Reading an Aromatic Binding Site, One Mutation at a Time

The residue to notice first is a tryptophan, the second of two side by side in a loop of the target. The target is a phloem protein 2-like protein from Musaceae, and the binder is a minibinder of 83 residues. Nothing here was tested at the bench: the structures and the effects on binding are all model predictions.

The target sequence: MSLQGHSVECHTSHWLADHSQEGVNEAEHIIRIPAKAMNITWGRDGRFWRWNELPRDELPKDFSKDNNLCVAELIQVNWLEVKGTLNLAKHKDALSNFKVFEIVYHIKFNIDAFGWSKAPVMFELVTPDGHREKRIEIMESYRKRSCEWLEIHGGVFKLPQDMKGEVEFGISETESHWWKGGMIFAGASIKLKMDGTQN
The starting binder, which is the first parent sequence: QEEEVILERKELQADGIDIRLVYEQDKEGKYIIYEAWLITPGGDVFEVPPFMVSANDDSEDAVFERIARVALDYYERNYRRRR

Backbone model:
Amino acid sequence: MSLQGHSVECHTSHWLADHSQEGVNEAEHIIRIPAKAMNITWGRDGRFWRWNELPRDELPKDFSKDNNLCVAELIQVNWLEVKGTLNLAKHKDALSNFKVFEIVYHIKFNIDAFGWSKAPVMFELVTPDGHREKRIEIMESYRKRSCEWLEIHGGVFKLPQDMKGEVEFGISETESHWWKGGMIFAGASIKLKMDGTQN
Amino acid sequence: QEEEVILERKELQADGIDIRLVYEQDKEGKYIIYEAWLITPGGDVFEVPPFMVSANDDSEDAVFERIARVALDYYERNYRRRR
Repeated sequence: MSLQGHSVECHTSHWLADHSQEGVNEAEHIIRIPAKAMNITWGRDGRFWRWNELPRDELPKDFSKDNNLCVAELIQVNWLEVKGTLNLAKHKDALSNFKVFEIVYHIKFNIDAFGWSKAPVMFELVTPDGHREKRIEIMESYRKRSCEWLEIHGGVFKLPQDMKGEVEFGISETESHWWKGGMIFAGASIKLKMDGTQN
Repeated sequence: QEEEVILERKELQADGIDIRLVYEQDKEGKYIIYEAWLITPGGDVFEVPPFMVSANDDSEDAVFERIARVALDYYERNYRRRR
């Protein structure tokens, strides 16, 4: 066992990704990356994040298969970082029949959400071959639809030729230092698409 | 834990409020504020929960001015405005 991942920070306040929570829905061509499968800064500290188990009928469609899942409720932070990875070799069977992939984030805003009107939230995607997509958004228009699950586009990628490495993706806001909260994060889904298909 | 994190202490004053910090700077230059206590001229004490600030190659003075602003913004929202 590598000493890097567990020997230096025995009492971290961050949530470390539990990749065993990832799943594949072959019928709908979706890879599910729930919040617990992502790295969340301050995610183990209940002053900043709360983990809520939701029944399947209260989850976003991409996550409502058969089981309850925990979603991450942001209480309040000034430094928002939610980072995921997709190991290509691990998911080779699910990926091999498709060419284009879209990352979609599943976010809901509580009615008392705050701090989002001036914070530039970055959605970033980096493939092993160096392809990068970056979108910066002020979340005001999304926040108007409080209390419903929103699908937020997080980027599109194609497979590298050798199927090696990881696709890195995430949500961050570390520039404004504004305190913000009231966001509920269910996770990301990776939608596998055929060329020319409208979603 | 194999190595103890060496925490730094700093005292600042901004907007007439004394600010006492316990923090570290990580190996990437990011400041992690573990404790922040605001002491008003009237002697009231308020706690700000942990937060982080990027150094962004700014001077130390500029970084601590930013740290003070984060703490004061929390105070204004959560203690003076009751929101």

That tryptophan is Trp179 of the target. Around it lie more of the target's aromatic residues, Trp42, Phe48, Trp79, Phe114 and Trp178, with polar or charged neighbours such as Arg47, Gln76, Glu175 and His177. The binder meets this surface with a loop and strand running from Pro49 to Ser54, and with one face of helix 1. Each candidate below changes the parent sequence of the moment. Try to answer before reading on.

The first candidate carries one mutation, V48E. The binder's Val48, on strand 4, makes only slight contact with the target's Trp179. Would V48E likely compromise the hold of the binder on the target?

Yes, and the predicted loss is large, so the parent sequence stays. Glu48 comes only loosely near the target's Arg47. A likely reason is that a charged side chain suits the neighbourhood of Trp179 less well than a small greasy one.

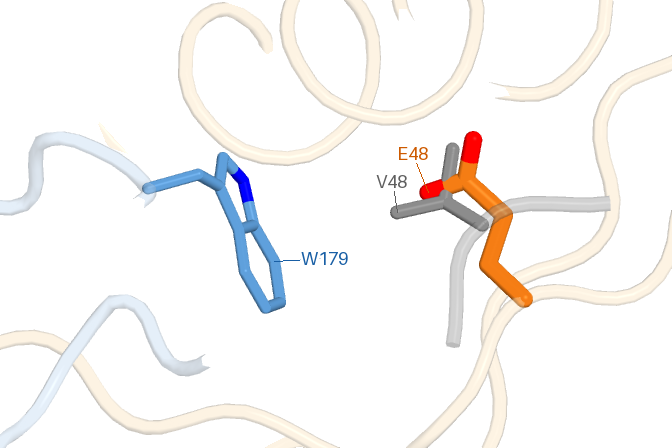
Close-up of V48E near the target's Trp179, with the old side chain in gray, the new one in orange and the target's residues in blue. Throughout, dashed lines are the polar contacts of just the one model drawn; the discussion ignores those that don't recur across predictions.

The next candidate combines P49A, P50D, Y74F and R77N. In the binder's loop, Pro49 rests on the target's Phe48, and Pro50 touches Trp42, Arg47 and Phe48. On helix 1, Tyr74 lies against Gln76 and Trp179, and Arg77 against Phe114. Pick the right word for this variant's binding: stronger or weaker?

Weaker, by a wide margin in the prediction; the parent sequence is kept. Asp50 gains a salt bridge with the target's Arg47 but sits close to Asp45, which has the same charge. Ala49 and Phe74 keep their contacts, while Asn77 leaves Phe114 and only grazes Trp179. The four mutations came together, so none can be singled out.

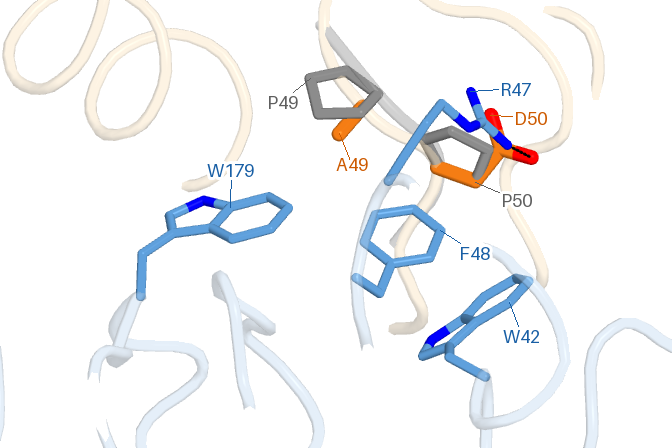
Close-up of P50D and P49A, with the target's Trp42, Arg47, Phe48 and Trp179.

Now a single mutation on helix 1, R77K. The binder's Arg77 lies against the target's Phe114. Where does the R77K variant land relative to the parent sequence?

Far below it, by prediction, and the parent sequence is unchanged. Lys77 no longer reaches Phe114 and only brushes Trp178 and Trp179. The positive charge is preserved, so the more likely problem is that lysine finds no firm contact with any aromatic residue here.

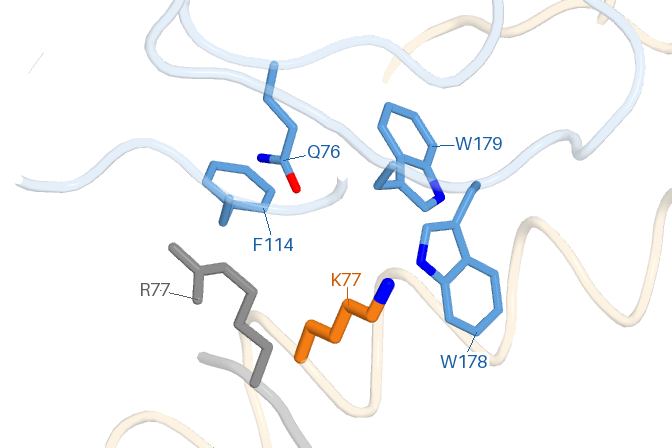
Close-up of R77K, with the target's Gln76, Phe114, Trp178 and Trp179.

One turn earlier on the same helix comes Y74T. Tyr74 of the binder rests on the target's Gln76 and Trp179. Does binding survive Y74T intact?

No, it is predicted to weaken greatly, and the parent sequence stands. The model cannot settle on a placement for this variant, so there are no new contacts to read. Threonine is smaller and has no ring, which probably leaves Trp179 poorly covered.

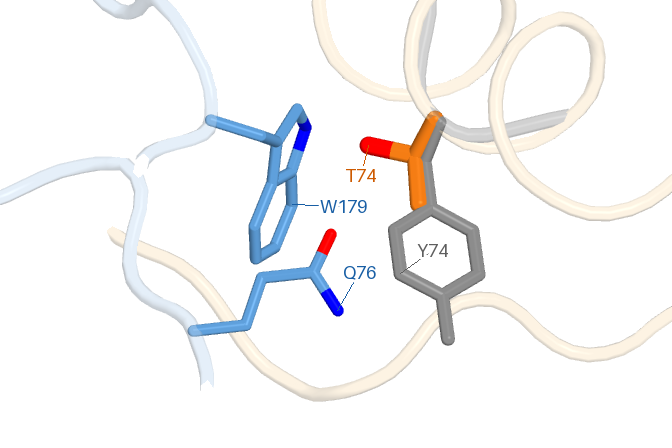
Close-up of Y74T, the variant laid onto the earlier design's pose, with the target's Gln76 and Trp179.

This candidate carries P49G, M52W, S54T and Y74L. Pro49 touches the target's Phe48, and Tyr74 touches Gln76 and Trp179. On strand 5, Met52 rests on Thr41, Trp42 and Trp79, and its backbone hydrogen-bonds to Asn78; Ser54 sits against Trp79. Do these mutations disrupt the binder's association with the target?

Yes, association is disrupted, severely according to the model, and the parent sequence is retained. No reliable placement emerges, so the contacts cannot say which of the four does the damage.

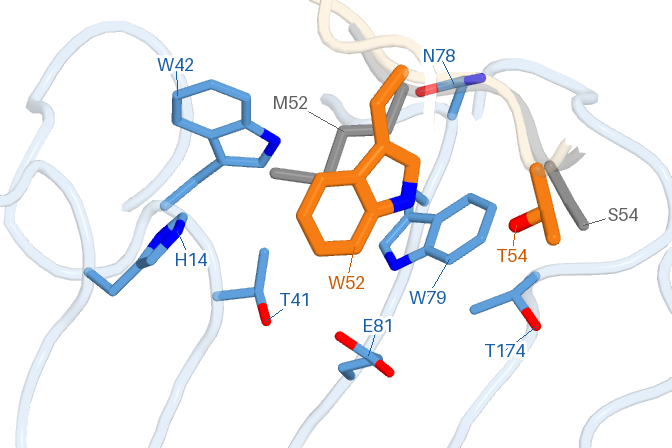
Close-up of M52W and S54T, the variant laid onto the earlier design's pose, with the target's His14, Thr41, Trp42, Asn78, Trp79, Glu81 and Thr174.

Next come V5I, V45T, N78F and R83D. Of the four old residues, only the binder's Asn78, on helix 1, has a steady contact, a hydrogen bond to the target's Gln76. Does this set hurt the binder's binding?

Yes, it is predicted to hurt binding, though less drastically than a collapse; the parent sequence remains. Ile5 now touches the target's Cys10, and Phe78 rests on Phe114. The hydrogen bond from Asn78 is gone, but Tyr74 forms one to Gln76. These contacts do not explain the drop.

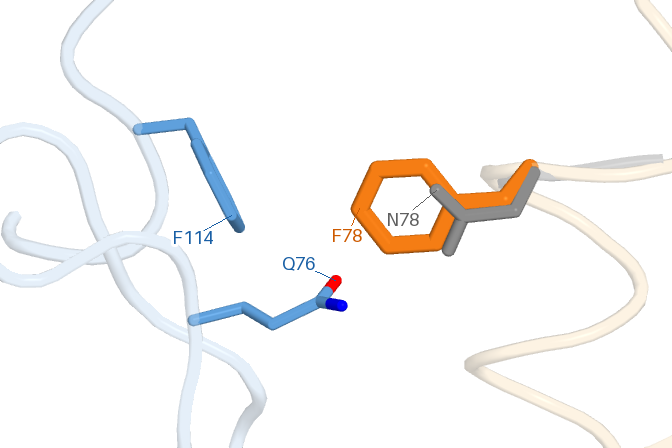
Close-up of N78F, the old binder laid onto the new pose, with the target's Gln76 and Phe114.

Another group: K30E, M52L, Y74F and R77L. Lys30, on strand 3 of the binder, lies on the target's Trp79. Met52 touches Thr41, Trp42 and Trp79 and has its backbone hydrogen bond to Asn78. Tyr74 covers Gln76 and Trp179, and Arg77 meets Phe114. Would these mutations likely compromise the hold of the binder on the target?

Yes, a plain loss is predicted, and the parent sequence holds its place. Glu30 and Phe74 keep the old contacts. Leu52 keeps all but Thr41, and Leu77 only skims Phe114 and Trp179. The thinner contact at 52 and 77 may contribute, but the set cannot be separated.

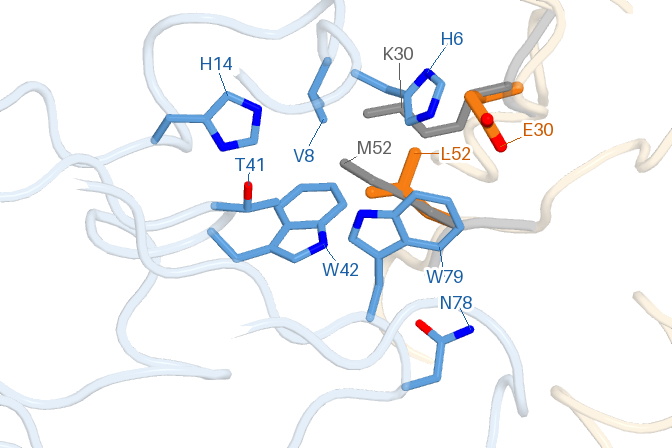
Close-up of M52L and K30E, with the target's His6, Val8, His14, Thr41, Trp42, Asn78 and Trp79.

Here the pair is E2Q and V53A. Glu2, near the binder's start, lightly meets the target's Ser7 and Val8, while Val53 on strand 5 rests on His177. Pick the right word for this variant's binding: stronger or weaker?

Weaker, and by a large predicted margin, so the parent sequence carries on. Gln2 has no steady contact, and Ala53 merely skims Trp79 and His177, although the binder's Leu7 gains the target's Leu3. Alanine's smaller size probably leaves His177 less covered, but E2Q may share the blame.

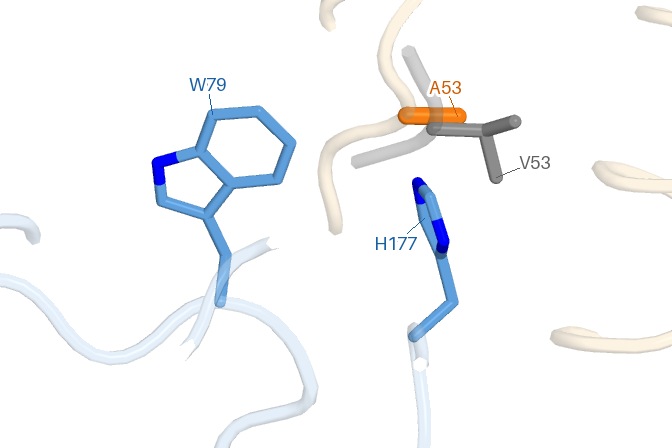
Close-up of V53A, with the target's Trp79 and His177.

The same strand now takes two larger side chains, F51W and V53F. The binder's Phe51 lies against the target's Trp179, and Val53 against His177. Where does this variant land relative to the parent sequence?

Far below it, the model predicts, and the parent sequence is not replaced. The variant has no dependable placement. The added bulk may not fit, but the two mutations were not tried apart.

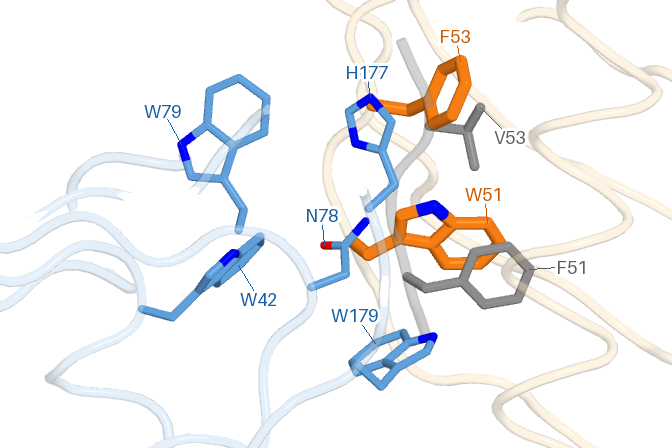
Close-up of F51W and V53F, with the target's Trp42, Asn78, Trp79, His177 and Trp179.

Consider Y34W with S54K. Tyr34, on strand 3 of the binder, has no steady contact with the target, and Ser54 sits against Trp79. Does binding survive this pair intact?

Yes, and it is predicted to improve, so this variant becomes the new parent sequence. Trp34 now rests on the target's Trp42. Lys54 keeps Trp79, reaches Thr174 with a hydrogen bond and Glu175 with a salt bridge, and its backbone hydrogen-bonds to His177. Opposite charges at Lys54 and Glu175 plausibly help, but the gain belongs to the pair.

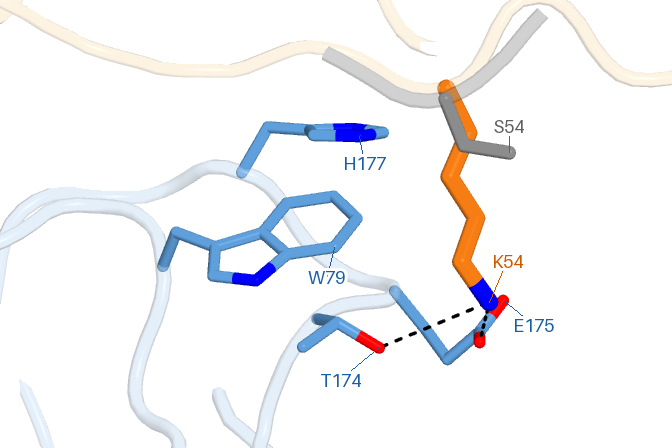
Close-up of S54K, with the target's Trp79, Thr174, Glu175 and His177.

To that parent sequence, this candidate adds E47V, V70I, Y74F and N78Q. The binder's Glu47 slightly touches the target's Arg47. Val70, on helix 1, meets Asn78, His177 and Trp179, with a backbone hydrogen bond to Trp179. Tyr74 covers Gln76 and Trp179, and the binder's Asn78 hydrogen-bonds to Gln76. Do these mutations disrupt the binder's association with the target?

Yes, a plain disruption is predicted, and the parent sequence stays. Ile70 loses the target's Asn78 but keeps its other contacts, as does Phe74. Val47 and Gln78 have no steady contact. The missing hydrogen bond to Gln76 may matter, though the four changes are entangled.

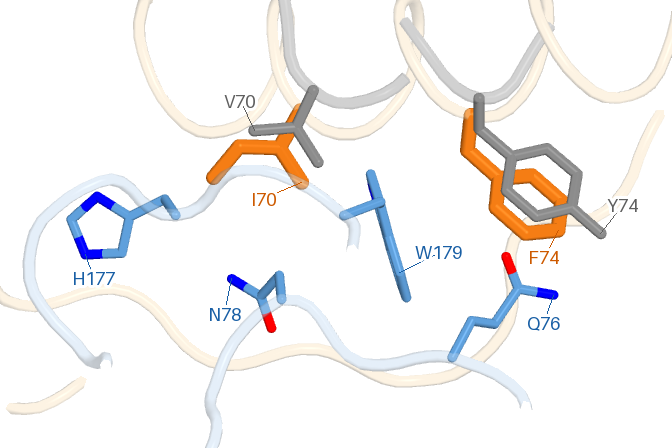
Close-up of V70I and Y74F, with the target's Gln76, Asn78, His177 and Trp179.

Next, P50V, F51Y, K54R and D73P. Pro50 touches the target's Trp42, Arg47 and Phe48; Phe51 touches Asn78 and Trp179. Lys54 has its contacts with Trp79, Thr174, Glu175 and His177, and Asp73, on helix 1, rests on Trp178 and Trp179. Does this set hurt the binder's binding?

Yes, badly, in the model's estimate, and the parent sequence is kept. No trustworthy placement results. Proline tends to disturb a helix, so D73P is a reasonable suspect, but not a proven one.

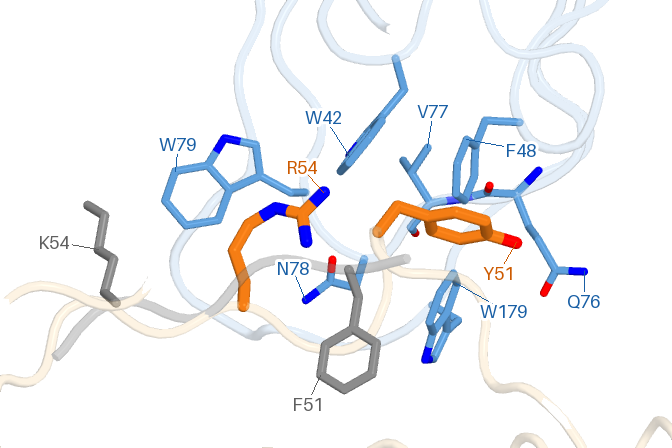
Close-up of K54R and F51Y, the variant laid onto the earlier design's pose, with the target's Trp42, Phe48, Gln76, Val77, Asn78, Trp79 and Trp179.

A pair follows, P50Y and Y74L. The binder's Pro50 lies on the target's Trp42, Arg47 and Phe48, and Tyr74 on Gln76 and Trp179. Would these mutations likely compromise the hold of the binder on the target?

Yes, and heavily, by prediction; the parent sequence does not change. The model again finds no secure placement, and with both positions altered at once the cause stays open.

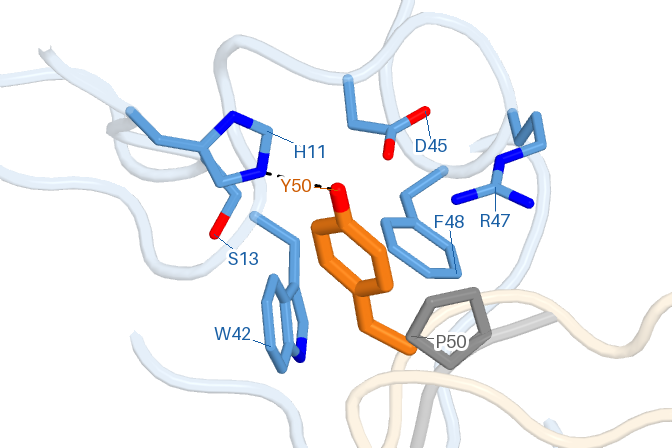
Close-up of P50Y, with the target's His11, Ser13, Trp42, Asp45, Arg47 and Phe48.

Position 77 returns, this time with R77L alone. The binder's Arg77 rests on the target's Phe114. Pick the right word for the R77L variant's binding: stronger or weaker?

Stronger, by a plain predicted step, and this variant becomes the parent sequence. Leu77 settles against Trp179 instead of Phe114, while Val70 loses His177. A greasy side chain probably suits this aromatic surface, where lysine found no firm contact.

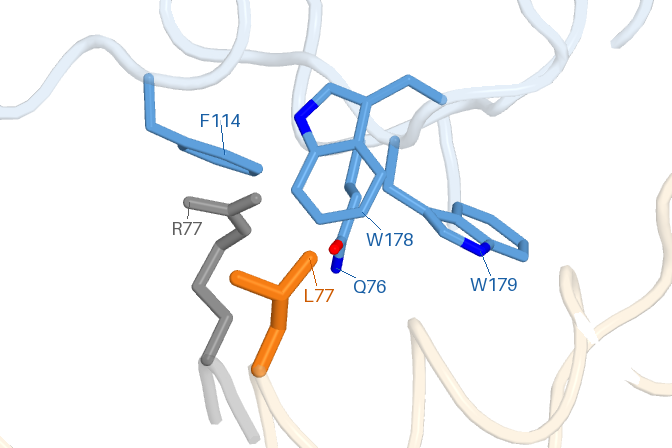
Close-up of R77L, with the target's Gln76, Phe114, Trp178 and Trp179.

The new parent sequence now receives Q1S, R66K, R69M and V70S. On helix 1 of the binder, Arg66 touches the target's His177, Arg69 has no steady contact, and Val70 meets Asn78 and Trp179, with a backbone hydrogen bond to Trp179. Gln1 is free of the target. Where does this variant land relative to the parent sequence?

Above it, plainly, in the prediction, so it takes over as the parent sequence. Lys66 keeps His177, and Met69 and Ser70 join it there. Ser70's side chain hydrogen-bonds to the backbone of His177 and to Trp179, and its own backbone bond to Trp179 remains. Elsewhere, Asn56 gains a hydrogen bond to Glu175, while Val53 loses His177. Serine's polarity may help, but credit belongs to the set.

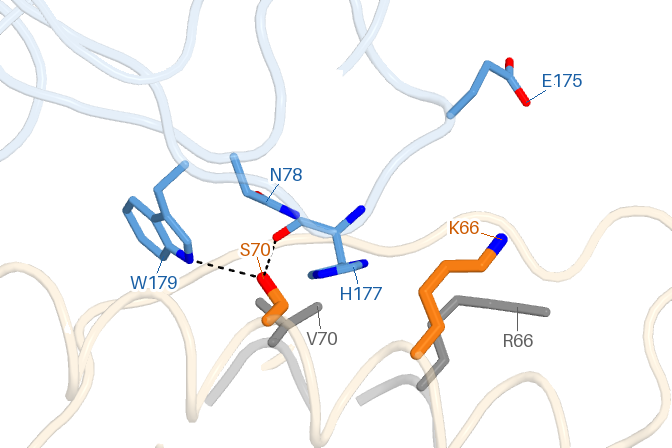
Close-up of V70S and R66K, with the target's Asn78, Glu175, His177 and Trp179.

Now V48M and M52H. The binder's Val48 makes slight contact with the target's Trp179; Met52 rests on Trp42 and Trp79, with its backbone hydrogen bond to Asn78. Does binding survive this pair intact?

No, it is predicted to weaken, and the parent sequence stays. Met48 rests more fully on Trp179, and His52 keeps every contact Met52 had. Those local contacts do not explain the result. Elsewhere Trp34 loses Trp42, Pro50 loses Arg47 and Val5 loses Ser7, which may be part of it.

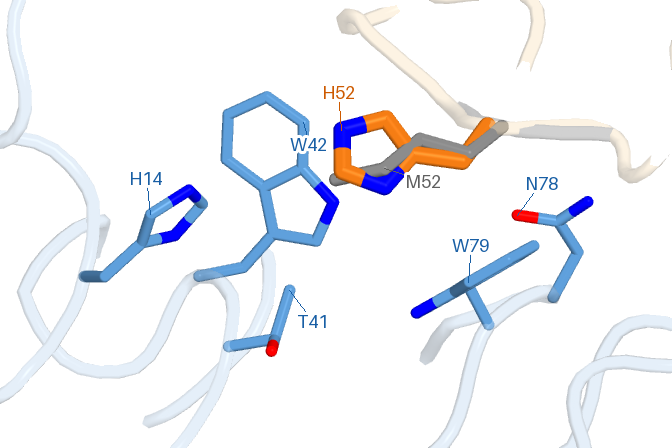
Close-up of M52H, with the target's His14, Thr41, Trp42, Asn78 and Trp79.

K54R comes next, by itself. The binder's Lys54 lies on the target's Trp79 and Glu175, with a hydrogen bond to Thr174 and a salt bridge to Glu175. Does K54R disrupt the binder's association with the target?

No, association is predicted to be about the same, and the parent sequence is kept. Arg54 retains Trp79, the hydrogen bond and the salt bridge, although Val5 and Trp34 each lose a contact elsewhere. Both side chains are positive, which likely explains the near tie.

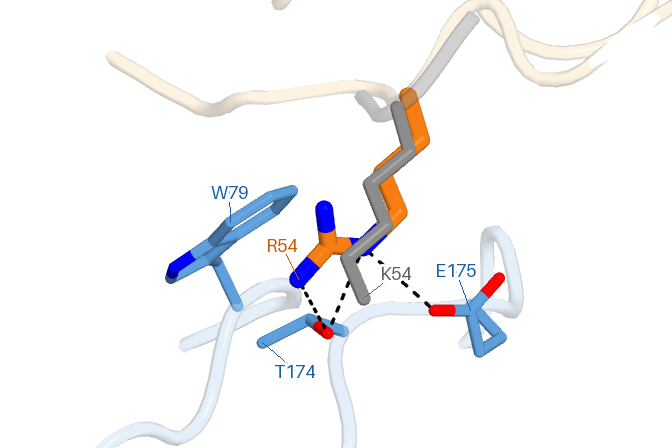
Close-up of K54R, with the target's Trp79, Thr174 and Glu175.

Then V5I with E8L. The binder's Val5 touches the target's Ser7, and Glu8, on strand 1, has no steady contact. Does this pair hurt the binder's binding?

No, binding is predicted to be essentially unchanged, and the parent sequence remains. Ile5 loses Ser7, and Leu8 gains nothing steady. Both positions probably lie where little of the hold is decided.

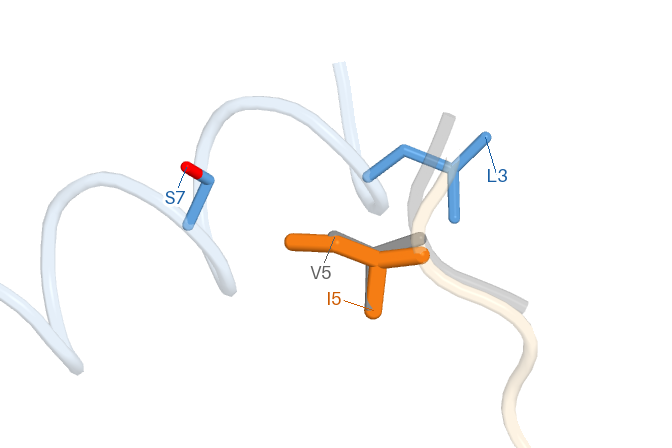
Close-up of V5I, with the target's Leu3 and Ser7.

The best design overall is therefore the parent sequence that arose with Q1S, R66K, R69M and V70S, which also carries Y34W, S54K and R77L. It is predicted to bind far better than the starting binder.

The best design: SEEEVILERKELQADGIDIRLVYEQDKEGKYIIWEAWLITPGGDVFEVPPFMVKANDDSEDAVFEKIAMSALDYYELNYRRRR

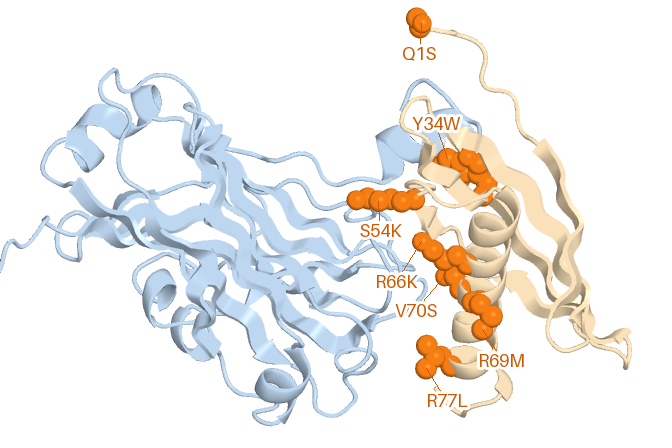
The whole final complex, with the target in pale blue, the binder in pale orange and the side chains that differ from the start as orange spheres.

What does this target want from a binder? The predictions favor a broad hydrophobic and aromatic face, with polar groups placed at its edges. On helix 1, Tyr74 should stay: threonine alone is costly, and every set with phenylalanine or leucine there also falls. Position 77 favors leucine over arginine, and lysine is the one to avoid. Position 70 accepts serine, in company with its neighbours, beside His177 and Trp179. Asn78 is worth keeping for its hydrogen bond to Gln76, though its replacements were only tried in sets.

On the loop and strand 5, the predictions favor keeping Pro50, Phe51, Met52 and Val53, since every set that alters them loses; none of those changes was tested alone. Position 54 favors a positive side chain facing Glu175, lysine or arginine alike, and Trp34 is a good partner for it, reaching Trp42. At position 48, avoid a negative charge near Trp179. Proline within helix 1 is also best avoided, with the caution that it was tried only in company.